An aspartate sits in a loop of ferredoxin:thioredoxin reductase from Spirochaetaceae, among glycines whose backbone is open to hydrogen bonding. The binder we follow is an antibody Fv that covers this loop and the surface around it. All structures and binding effects here are computed estimates, and only experiments could confirm them.

The target sequence is: MKQRTVEETQHFIDKAARHYGWVPVGDAQFRQRIAQGLTDNVNRYGYYLCPCRDGEGLRQEDRDIICPCTYAAPDIADYGQCFCGLFLSPEKSREGGDVSQIPERRPLER

The starting antibody is: VH: EVQLQQSGAELVKAGASVKLSCPASGLKSDSLGIHWVKQRPEQGLEWIGRIVIENGITKFDPKFQGKATITADTSSNTAYLQLSSLTSEDTAVYYCARVTHSALKYWGQGTTLTVSS VL: DIQMTQSSSSFSVSLGDRVTITCKATEDFFFGHAWYQQKPGSAPRLLISGSGALLTGVPSRFSGSGSGKDYTLSITSLQTEDVATYYCQQFDFGMRTFGGGTKLEIK

The two are predicted to dock like this:
């Protein structure tokens, strides 16, 4: 099967959040937009490339930004949200769960 | 330092096609995406699309689908922009650029395309 | 309106001025933005990426801020070499959109 659906991606998001102890963002329209971006990327590149970053389109070059990205845990610890705003800490979710732009933790050059 | 050496200026008749080149050299493969940006005289910048050189995967701004074709040659590490059915609206400087994260950090010098009637 | 996001197409400025250029996006792209400087005859130069990180070699008098749809580029003490056209850029799920540009001109 070559194509993923956005519904399958929504299930992936819930599963990843449960695994790490995070809460998916509550704004359904925003969550759907991120899920669609992830779906487009997995169908284009073969993996859930972060839609909020410009990846190389090669799995080994993009390993750190395959959702959930390696930066998600420290960003959630520091800001209550990951860079894309898809995953929140339970505390931030209880406080209203509004997302905002946070600093890019990924090194500009590697 | 990353170097993007674009092909020289082109003067082409309306209705024809043109193929612009962007040989790339420099940093490691972690930034192999080549982007194309159009700038018409006295106008702003317009992103056309990009290609991942190694696997040929492309993405385009919808307004350029059908107008622009982006290809690559992995052996020469070169990206190409082909523009078809040229009109005066295609007269512009065309830049190739490489991304770092979400921004275009490395830019070629630009190729001036002039479309004559 | 993306091209109107940069307050106006030109500013008349004096050396030493504090200059603020505003960019307003038509879509929420709060994951990635950038500011570019372009001098006549040259390719754009990336100044600021992400939520305000300055690129190596960019003078500290440049700063960027903003979130959601509203972004600013500030120059705290304008120098002669800062006279240029400035573009903002939105990155949104693999798509890039540039603002219409703001040209700084000496009074």
């Amino acid at each position: 099967m070559k194509q993923r659906t956005v519904e399958e991606t929504q299930h992936f998001i819930d599963k990843a959040a449960r695994h790490y102890g995070w809460v998916p963002v509550g704004d359904a329209q925003f969550r759907q937009r991120i899920a669609q971006g992830l779906t487009d990327n997995v169908n284009r590149y073969g993996y859930y490339l972060c839609p909020c970053r410009d990846g190389e389109g090669l799995r080994q070059e993009d390993r750190d930004i395959i959702c959930p990205c390696t930066y998600a845990a420290p960003d959630i610890a520091d800001y209550g949200q990951c860079f894309c705003g898809l995953f929140l800490s339970p505390e931030k979710s209880r406080e209203g769960g509004d997302v905002s732009q946070i600093p890019e933790r990924r090194p500009l050059e590697r | 330092e990353v170097q993007l050496q674009q092909s020289g200026a082109e003067l082409v008749k309306a209705g024809a096609s043109v193929k612009l080149s962007c040989p790339a050299s420099g940093l490691k493969s972690d930034s192999l995406g080549i982007h194309w940006v159009k700038q018409r005289p006295e106008q702003g910048l317009e992103w056309i699309g990009r290609i991942v050189i190694e696997n040929g995967i492309t993405k385009f701004d919808p307004k350029f689908q059908g107008k622009a074709t982006i290809t690559a040659d992995t052996s020469s590490n070169t990206a190409y922009l082909q523009l078809s059915s040229l009109t005066s609206e295609d007269t512009a400087v065309y830049y190739c650029a490489r991304v770092t994260h979400s921004a275009l950090k490395y830019w070629g010098q630009g190729t001036t395309l002039t479309v004559s009637s | 309106d993306i091209q109107m996001t940069q307050s106006s197409s030109s500013f008349s400025v004096s050396l030493g001025d504090r200059v603020t250029i505003t960019c307003k996006a038509t879509e929420d792209f709060f994951f990635g933005h950038a500011w570019y400087q372009q001098k006549p005859g040259s390719a754009p130069r990336l100044l600021i990426s992400g939520s305000g990180a300055l690129l190596t070699g960019v003078p500290s008098r440049f700063s960027g801020s903003g979130s959601g749809k509203d972004y600013t580029l500030s120059i705290t003490s304008l120098q002669t070499e800062d006279v240029a056209t400035y573009y903002c850029q939105q990155f949104d799920f693999g798509m890039r959109t540039f603002g219409g540009g703001t040209k700084l001109e000496i009074k």

Numbering runs sequentially along each chain, without an antibody scheme. Our aspartate is target D54, which begins in salt bridges with heavy-chain R50 and light-chain R96. Beside it, light-chain aromatics cover target I34, P51, C52, F83 and C84, while heavy-chain CDR-H3 reaches the target's tail around L108.

We begin with light-chain R96H, in CDR-L3, replacing one of the arginines paired with target D54. My read on the prediction is that affinity is probably no different. The histidine hydrogen-bonds to D54, and backbone bonds appear at target D54 and P51 while one to L108 disappears. These may make up for the lost charge pair. R96 stays.

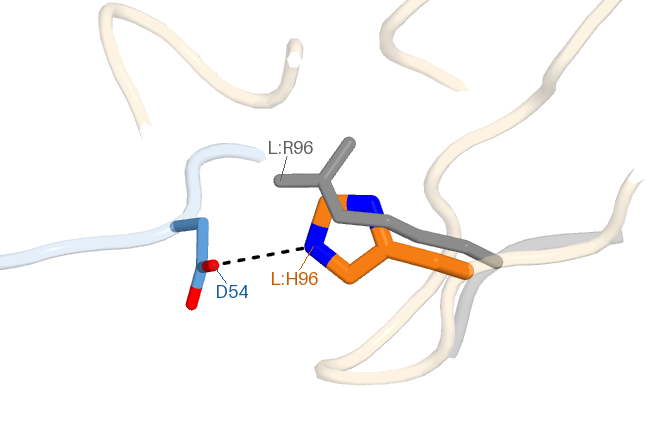
Light-chain R96H is shown beside target D54, with the old side chain gray, the new one orange and the target blue. Here and below, any dashes link polar atoms that lie close in one sampled model; a bond that most other predictions lack is treated as absent in the text.

Light-chain F91L, in the same loop, replaces a ring that lies against target C52, R53 and D54. The variant is predicted to perform worse than the best design so far. Leucine still meets R53 and D54 but misses C52, which suggests that this position needs the ring's reach as well as its hydrophobicity. We keep F91.

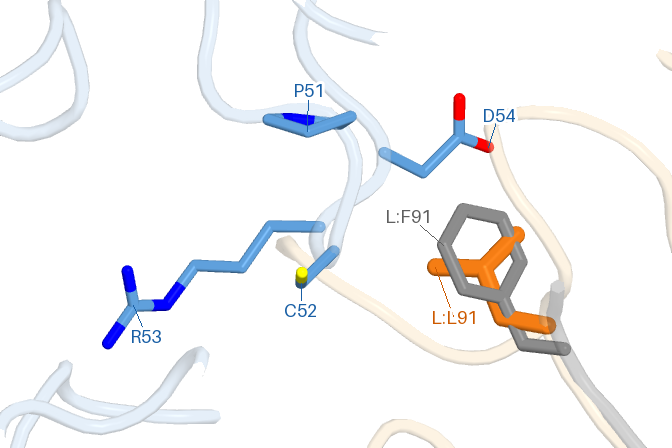
Light-chain F91L is shown with target P51, C52, R53 and D54.

Heavy-chain N55D changes a CDR-H2 asparagine that hydrogen-bonds to the backbone of target G57. It is a large predicted loss for binding. No reliable bound structure emerges, so we have only chemistry to reason from. Aspartate cannot donate a hydrogen bond as the amide can, and it would bring negative charge toward an already acidic target loop. N55 stays.

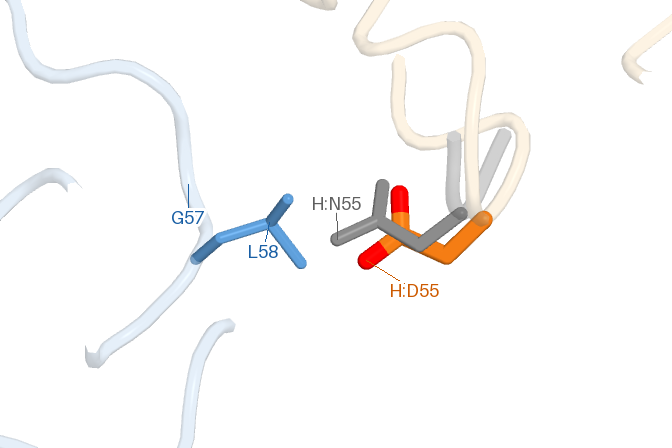
Heavy-chain N55D is shown with target G57 and L58.

The next design pairs heavy-chain D30Q and T100S. D30, in CDR-H1, only grazes target E61, while T100, in CDR-H3, hydrogen-bonds to the backbone of target L108. The model expects binding to hold. Glutamine settles against E61, and serine gives up the hydrogen bond, merely brushing target L108 and E109. The effects may cancel, or both may be small. Neither substitution is kept.

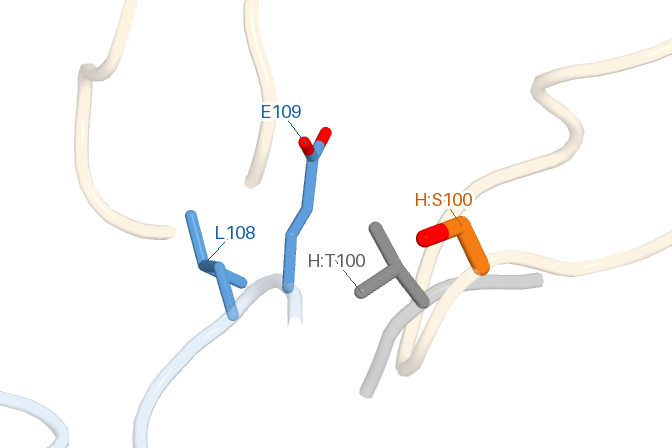
Heavy-chain T100S is shown with target L108 and E109.

Heavy-chain V99H alters a CDR-H3 valine resting against target D54. With this substitution, the antibody is predicted to bind more readily. Histidine preserves the packing and adds hydrogen bonds to the backbone of target D54 and G55, which a valine side chain cannot make. These apparently outweigh the bonds that heavy-chain T100 and H101 lose to the backbone of target L108. This becomes the best design so far.

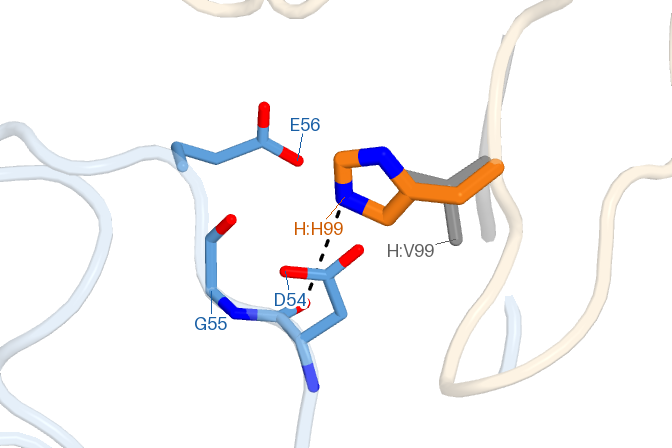
Heavy-chain V99H is shown with target D54, G55 and E56.

On that background come heavy-chain K28T and H99R. K28, in CDR-H1, has no lasting target contact, and H99 holds the backbone bonds just described. My read on the computed result is a probable loss in affinity. Threonine finds no partner. Arginine keeps the backbone bonds and forms salt bridges with target D54 and E56, but it also approaches positively charged target R106, and heavy-chain R98 loses its own bridge to E56. Crowded positive charge may cost more than the new bridges return, though K28T could contribute. Both substitutions are dropped.

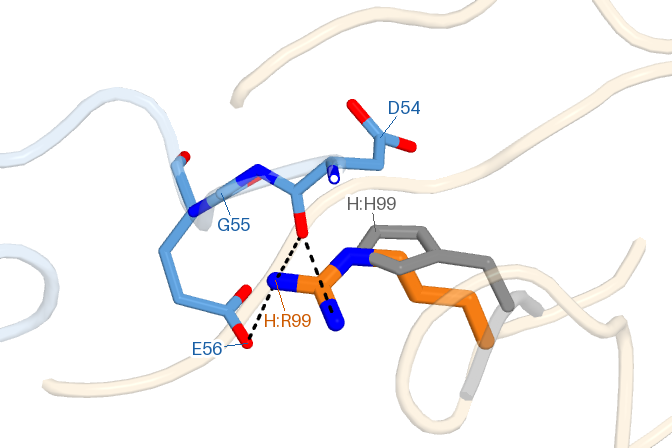
Heavy-chain H99R is shown with target D54, G55 and E56.

Now consider heavy-chain D30T with light-chain F31W. The aspartate at this stage just skims target L58, while the CDR-L1 phenylalanine sits against target F30, I34, C52, F83 and C84. Against the target, this variant is predicted to outperform the best design so far. Threonine rests on target E61, and tryptophan meets the same residues as its predecessor. The larger ring plausibly fills this hydrophobic patch more fully, but the pair does not tell us how to divide the credit. Both are carried forward.

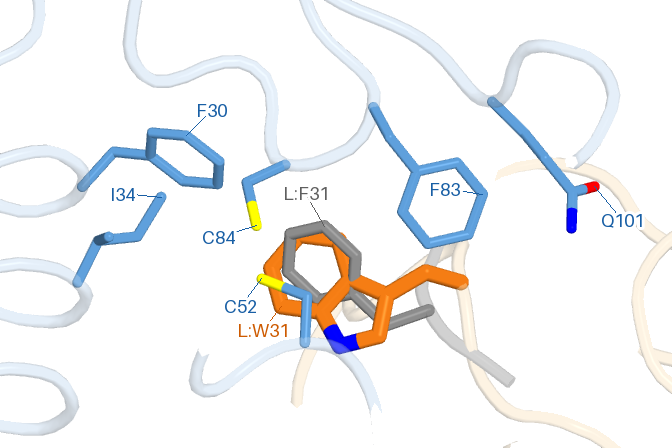
Light-chain F31W is shown with target F30, I34, C52, F83, C84 and Q101.

Heavy-chain R98K and light-chain F29Y come together. The CDR-H3 arginine forms a salt bridge with target E56, and the CDR-L1 phenylalanine leans on target R33. The pair is computed to be neutral for binding. Lysine maintains the bridge, tyrosine keeps R33 and adds target F30, and light-chain F30 reaches target C84. Preserving charge and aromatic character seems sufficient, and the extra contacts bring no evident benefit. Neither substitution is adopted.

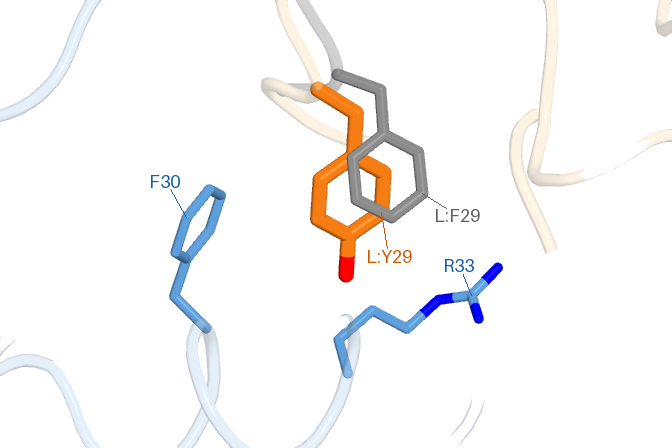
Light-chain F29Y is shown with target F30 and R33.

Heavy-chain T30Y and N55E replace the threonine lying against target E61 and the asparagine bonded to the backbone of target G57. The model expects binding to fall sharply. Tyrosine makes no stable contact, and glutamate lies against target L58 without the G57 bond. Heavy-chain V52 and E54 lose their hold on L58, and heavy-chain H99 loses its bond to the backbone of target D54. Tyrosine may share the blame, but the resemblance to N55D suggests that an acid is poorly suited to position 55. The design is set aside.

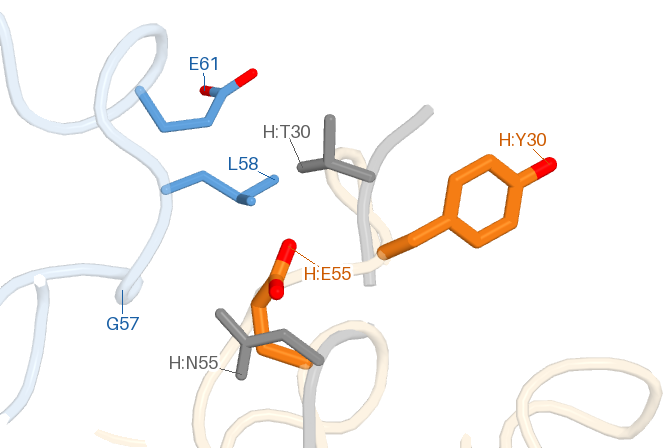
Heavy-chain N55E and T30Y are shown with target G57, L58 and E61.

Heavy-chain T30K changes only the threonine that meets target E61. The antibody is predicted to bind as before, although lysine has no steady partner. The E61 contact therefore looks dispensable, which hints that light-chain F31W supplies the gain seen when it enters alongside heavy-chain D30T. T30 remains.

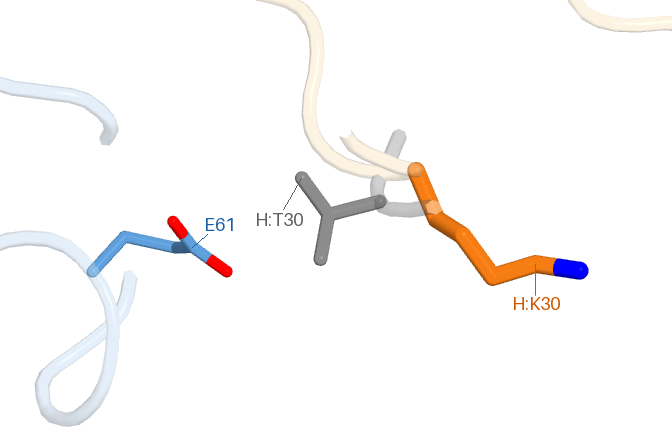
Heavy-chain T30K is shown with target E61.

Next come heavy-chain S31K and S102N. S31, in CDR-H1, scarcely reaches target L58, and S102, in CDR-H3, has no consistent contact. I read the prediction as a probable gain in affinity. Lysine stays just as marginal, while asparagine hydrogen-bonds to the backbone of target C52 and D54. Elsewhere, light-chain F30 loses a backbone bond to target Q101. The longer reach of the amide is the likelier explanation, though neither substitution is tested alone. Both join the best design so far.

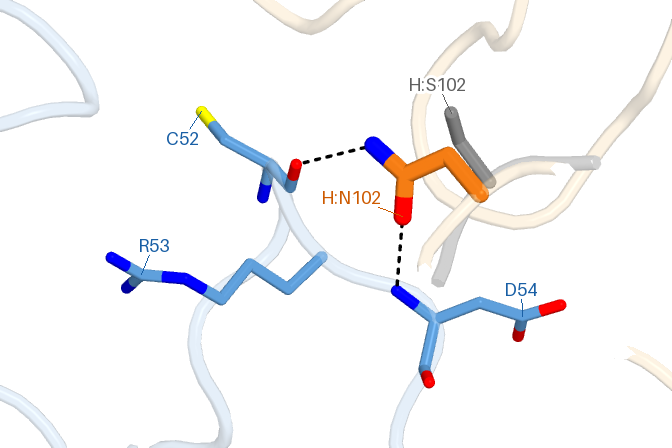
Heavy-chain S102N is shown with target C52, R53 and D54.

Light-chain D28L and F30H both lie in CDR-L1. The aspartate grazes target R33, and the phenylalanine covers target F30, V99, S100 and Q101. This variant is modelled as performing on par with the best design so far. Leucine has no lasting contact, and histidine only brushes Q101. The contacts do not explain why losing so much packing costs so little. Neither substitution is retained.

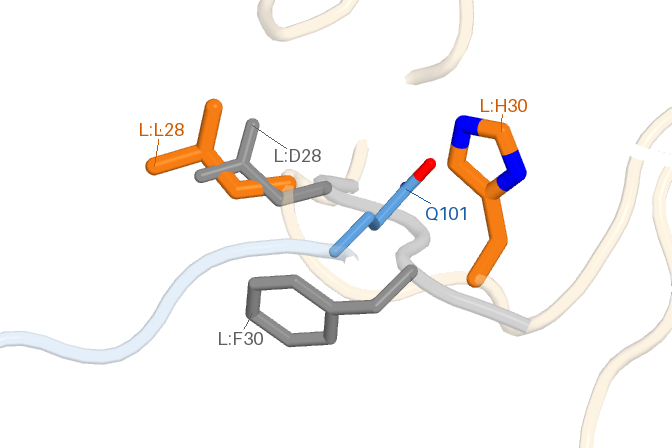
Light-chain F30H and D28L are shown with target Q101, with the old binder laid onto the new pose.

Heavy-chain R50S and N55G shorten side chains in CDR-H2. R50 pairs with target D54 and hydrogen-bonds to the backbone of target G55, while N55 bonds to that of target G57. Together they are a predicted loss for binding. Neither new residue engages the target steadily. Light-chain F30 regains its bond to target Q101, and heavy-chain K59 no longer sits near the like charge of target R44, but this apparently cannot offset the lost bonds to the loop. We keep R50 and N55.

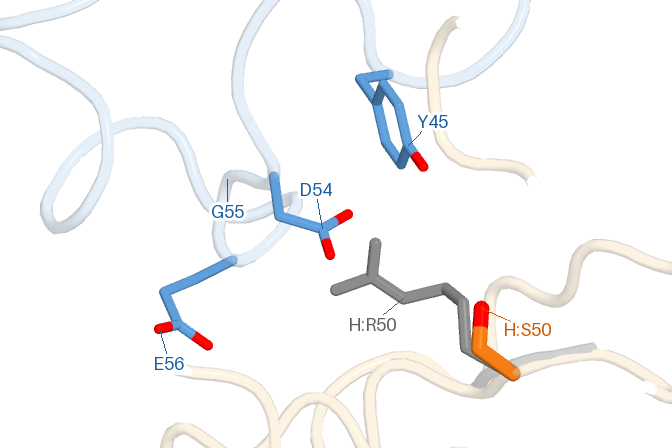
Heavy-chain R50S is shown with target Y45, D54, G55 and E56.

Heavy-chain R50H with light-chain F30G replaces that same partner of target D54 and G55, along with the ring covering target F30 and V99 through Q101. The model expects binding to hold. Histidine only skims target Y45, and glycine hardly meets Q101. Meanwhile heavy-chain H101 gains packing against target R106 and a bond to the backbone of target L108, which may compensate. Since R50 can go here, N55G becomes the stronger suspect in the preceding design, although the comparison is indirect. Neither substitution is carried forward.

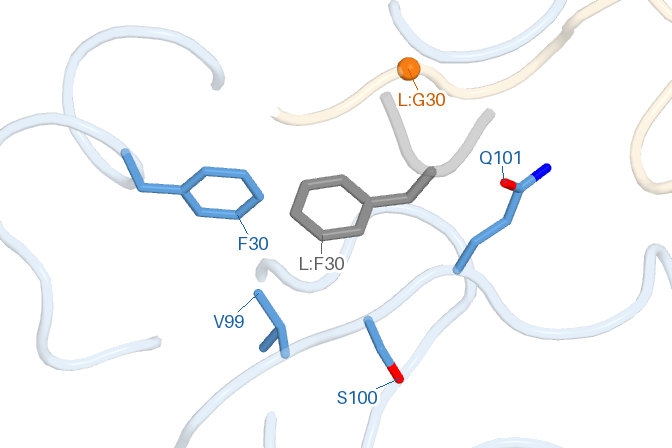
Light-chain F30G is shown with target F30, V99, S100 and Q101.

Heavy-chain L32F and light-chain E27R change a CDR-H1 leucine resting on target E56 and a CDR-L1 glutamate salt-bridged to target R33. With both in place, the antibody is expected to bind much as before. Phenylalanine makes only glancing contact with E56, and arginine lies against R33 despite their like charges. Perhaps water screens this pair, so that neither attraction nor repulsion counts for much. The substitutions are not kept.

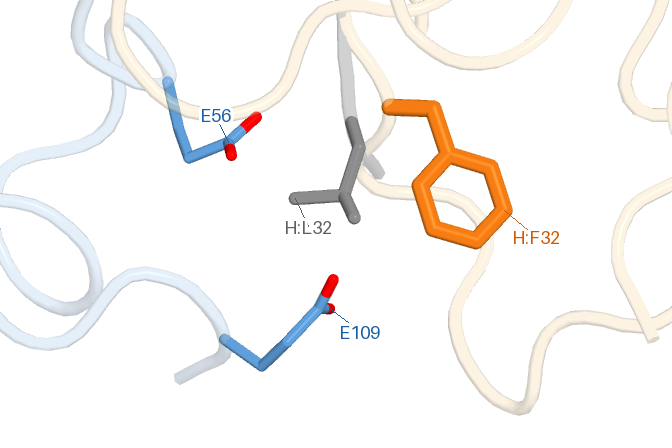
Heavy-chain L32F is shown with target E56 and E109.

The best design overall carries heavy-chain D30T, S31K, V99H and S102N with light-chain F31W. It is predicted to bind far better than the starting antibody, and its interface is modelled with confidence.

Its sequence is: VH: EVQLQQSGAELVKAGASVKLSCPASGLKSTKLGIHWVKQRPEQGLEWIGRIVIENGITKFDPKFQGKATITADTSSNTAYLQLSSLTSEDTAVYYCARHTHNALKYWGQGTTLTVSS VL: DIQMTQSSSSFSVSLGDRVTITCKATEDFFWGHAWYQQKPGSAPRLLISGSGALLTGVPSRFSGSGSGKDYTLSITSLQTEDVATYYCQQFDFGMRTFGGGTKLEIK

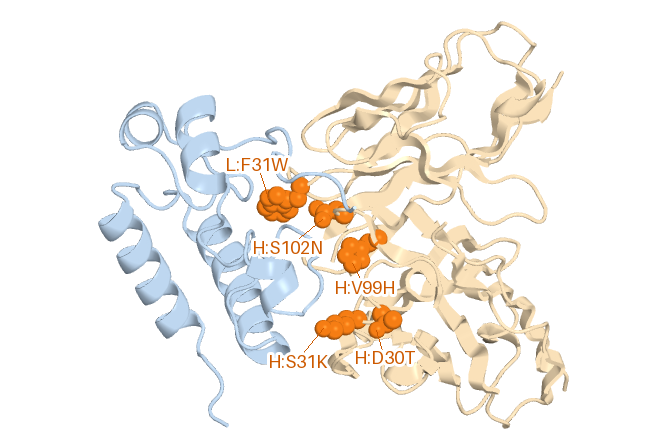
The whole final complex is shown with the target pale blue, the binder pale orange and the side chains that differ from the start as orange spheres.

What does this target want from a binder? The predictions favor polar side chains that hydrogen-bond to the backbone of the target loop from C52 to G57. Heavy-chain N55 and H99 have the clearest support, and heavy-chain N102 probably serves the same purpose. Salt bridges to target D54 look more negotiable, since histidine can stand in for heavy-chain R50 or light-chain R96 in separate designs.

Beside that loop, the predictions favor large aromatics. Light-chain F91 spans target C52 to D54, and light-chain W31 covers target F30, C52, F83 and C84, also hydrogen-bonding to the backbone of F83 and C84 in the final complex. Light-chain positions 27 to 30 appear tolerant of change.

The predictions argue most strongly against an acid at heavy-chain position 55. They also disfavor shrinking light-chain F91 to leucine, stripping heavy-chain R50 and N55 together and, less certainly, placing arginine at heavy-chain position 99, close to target R106.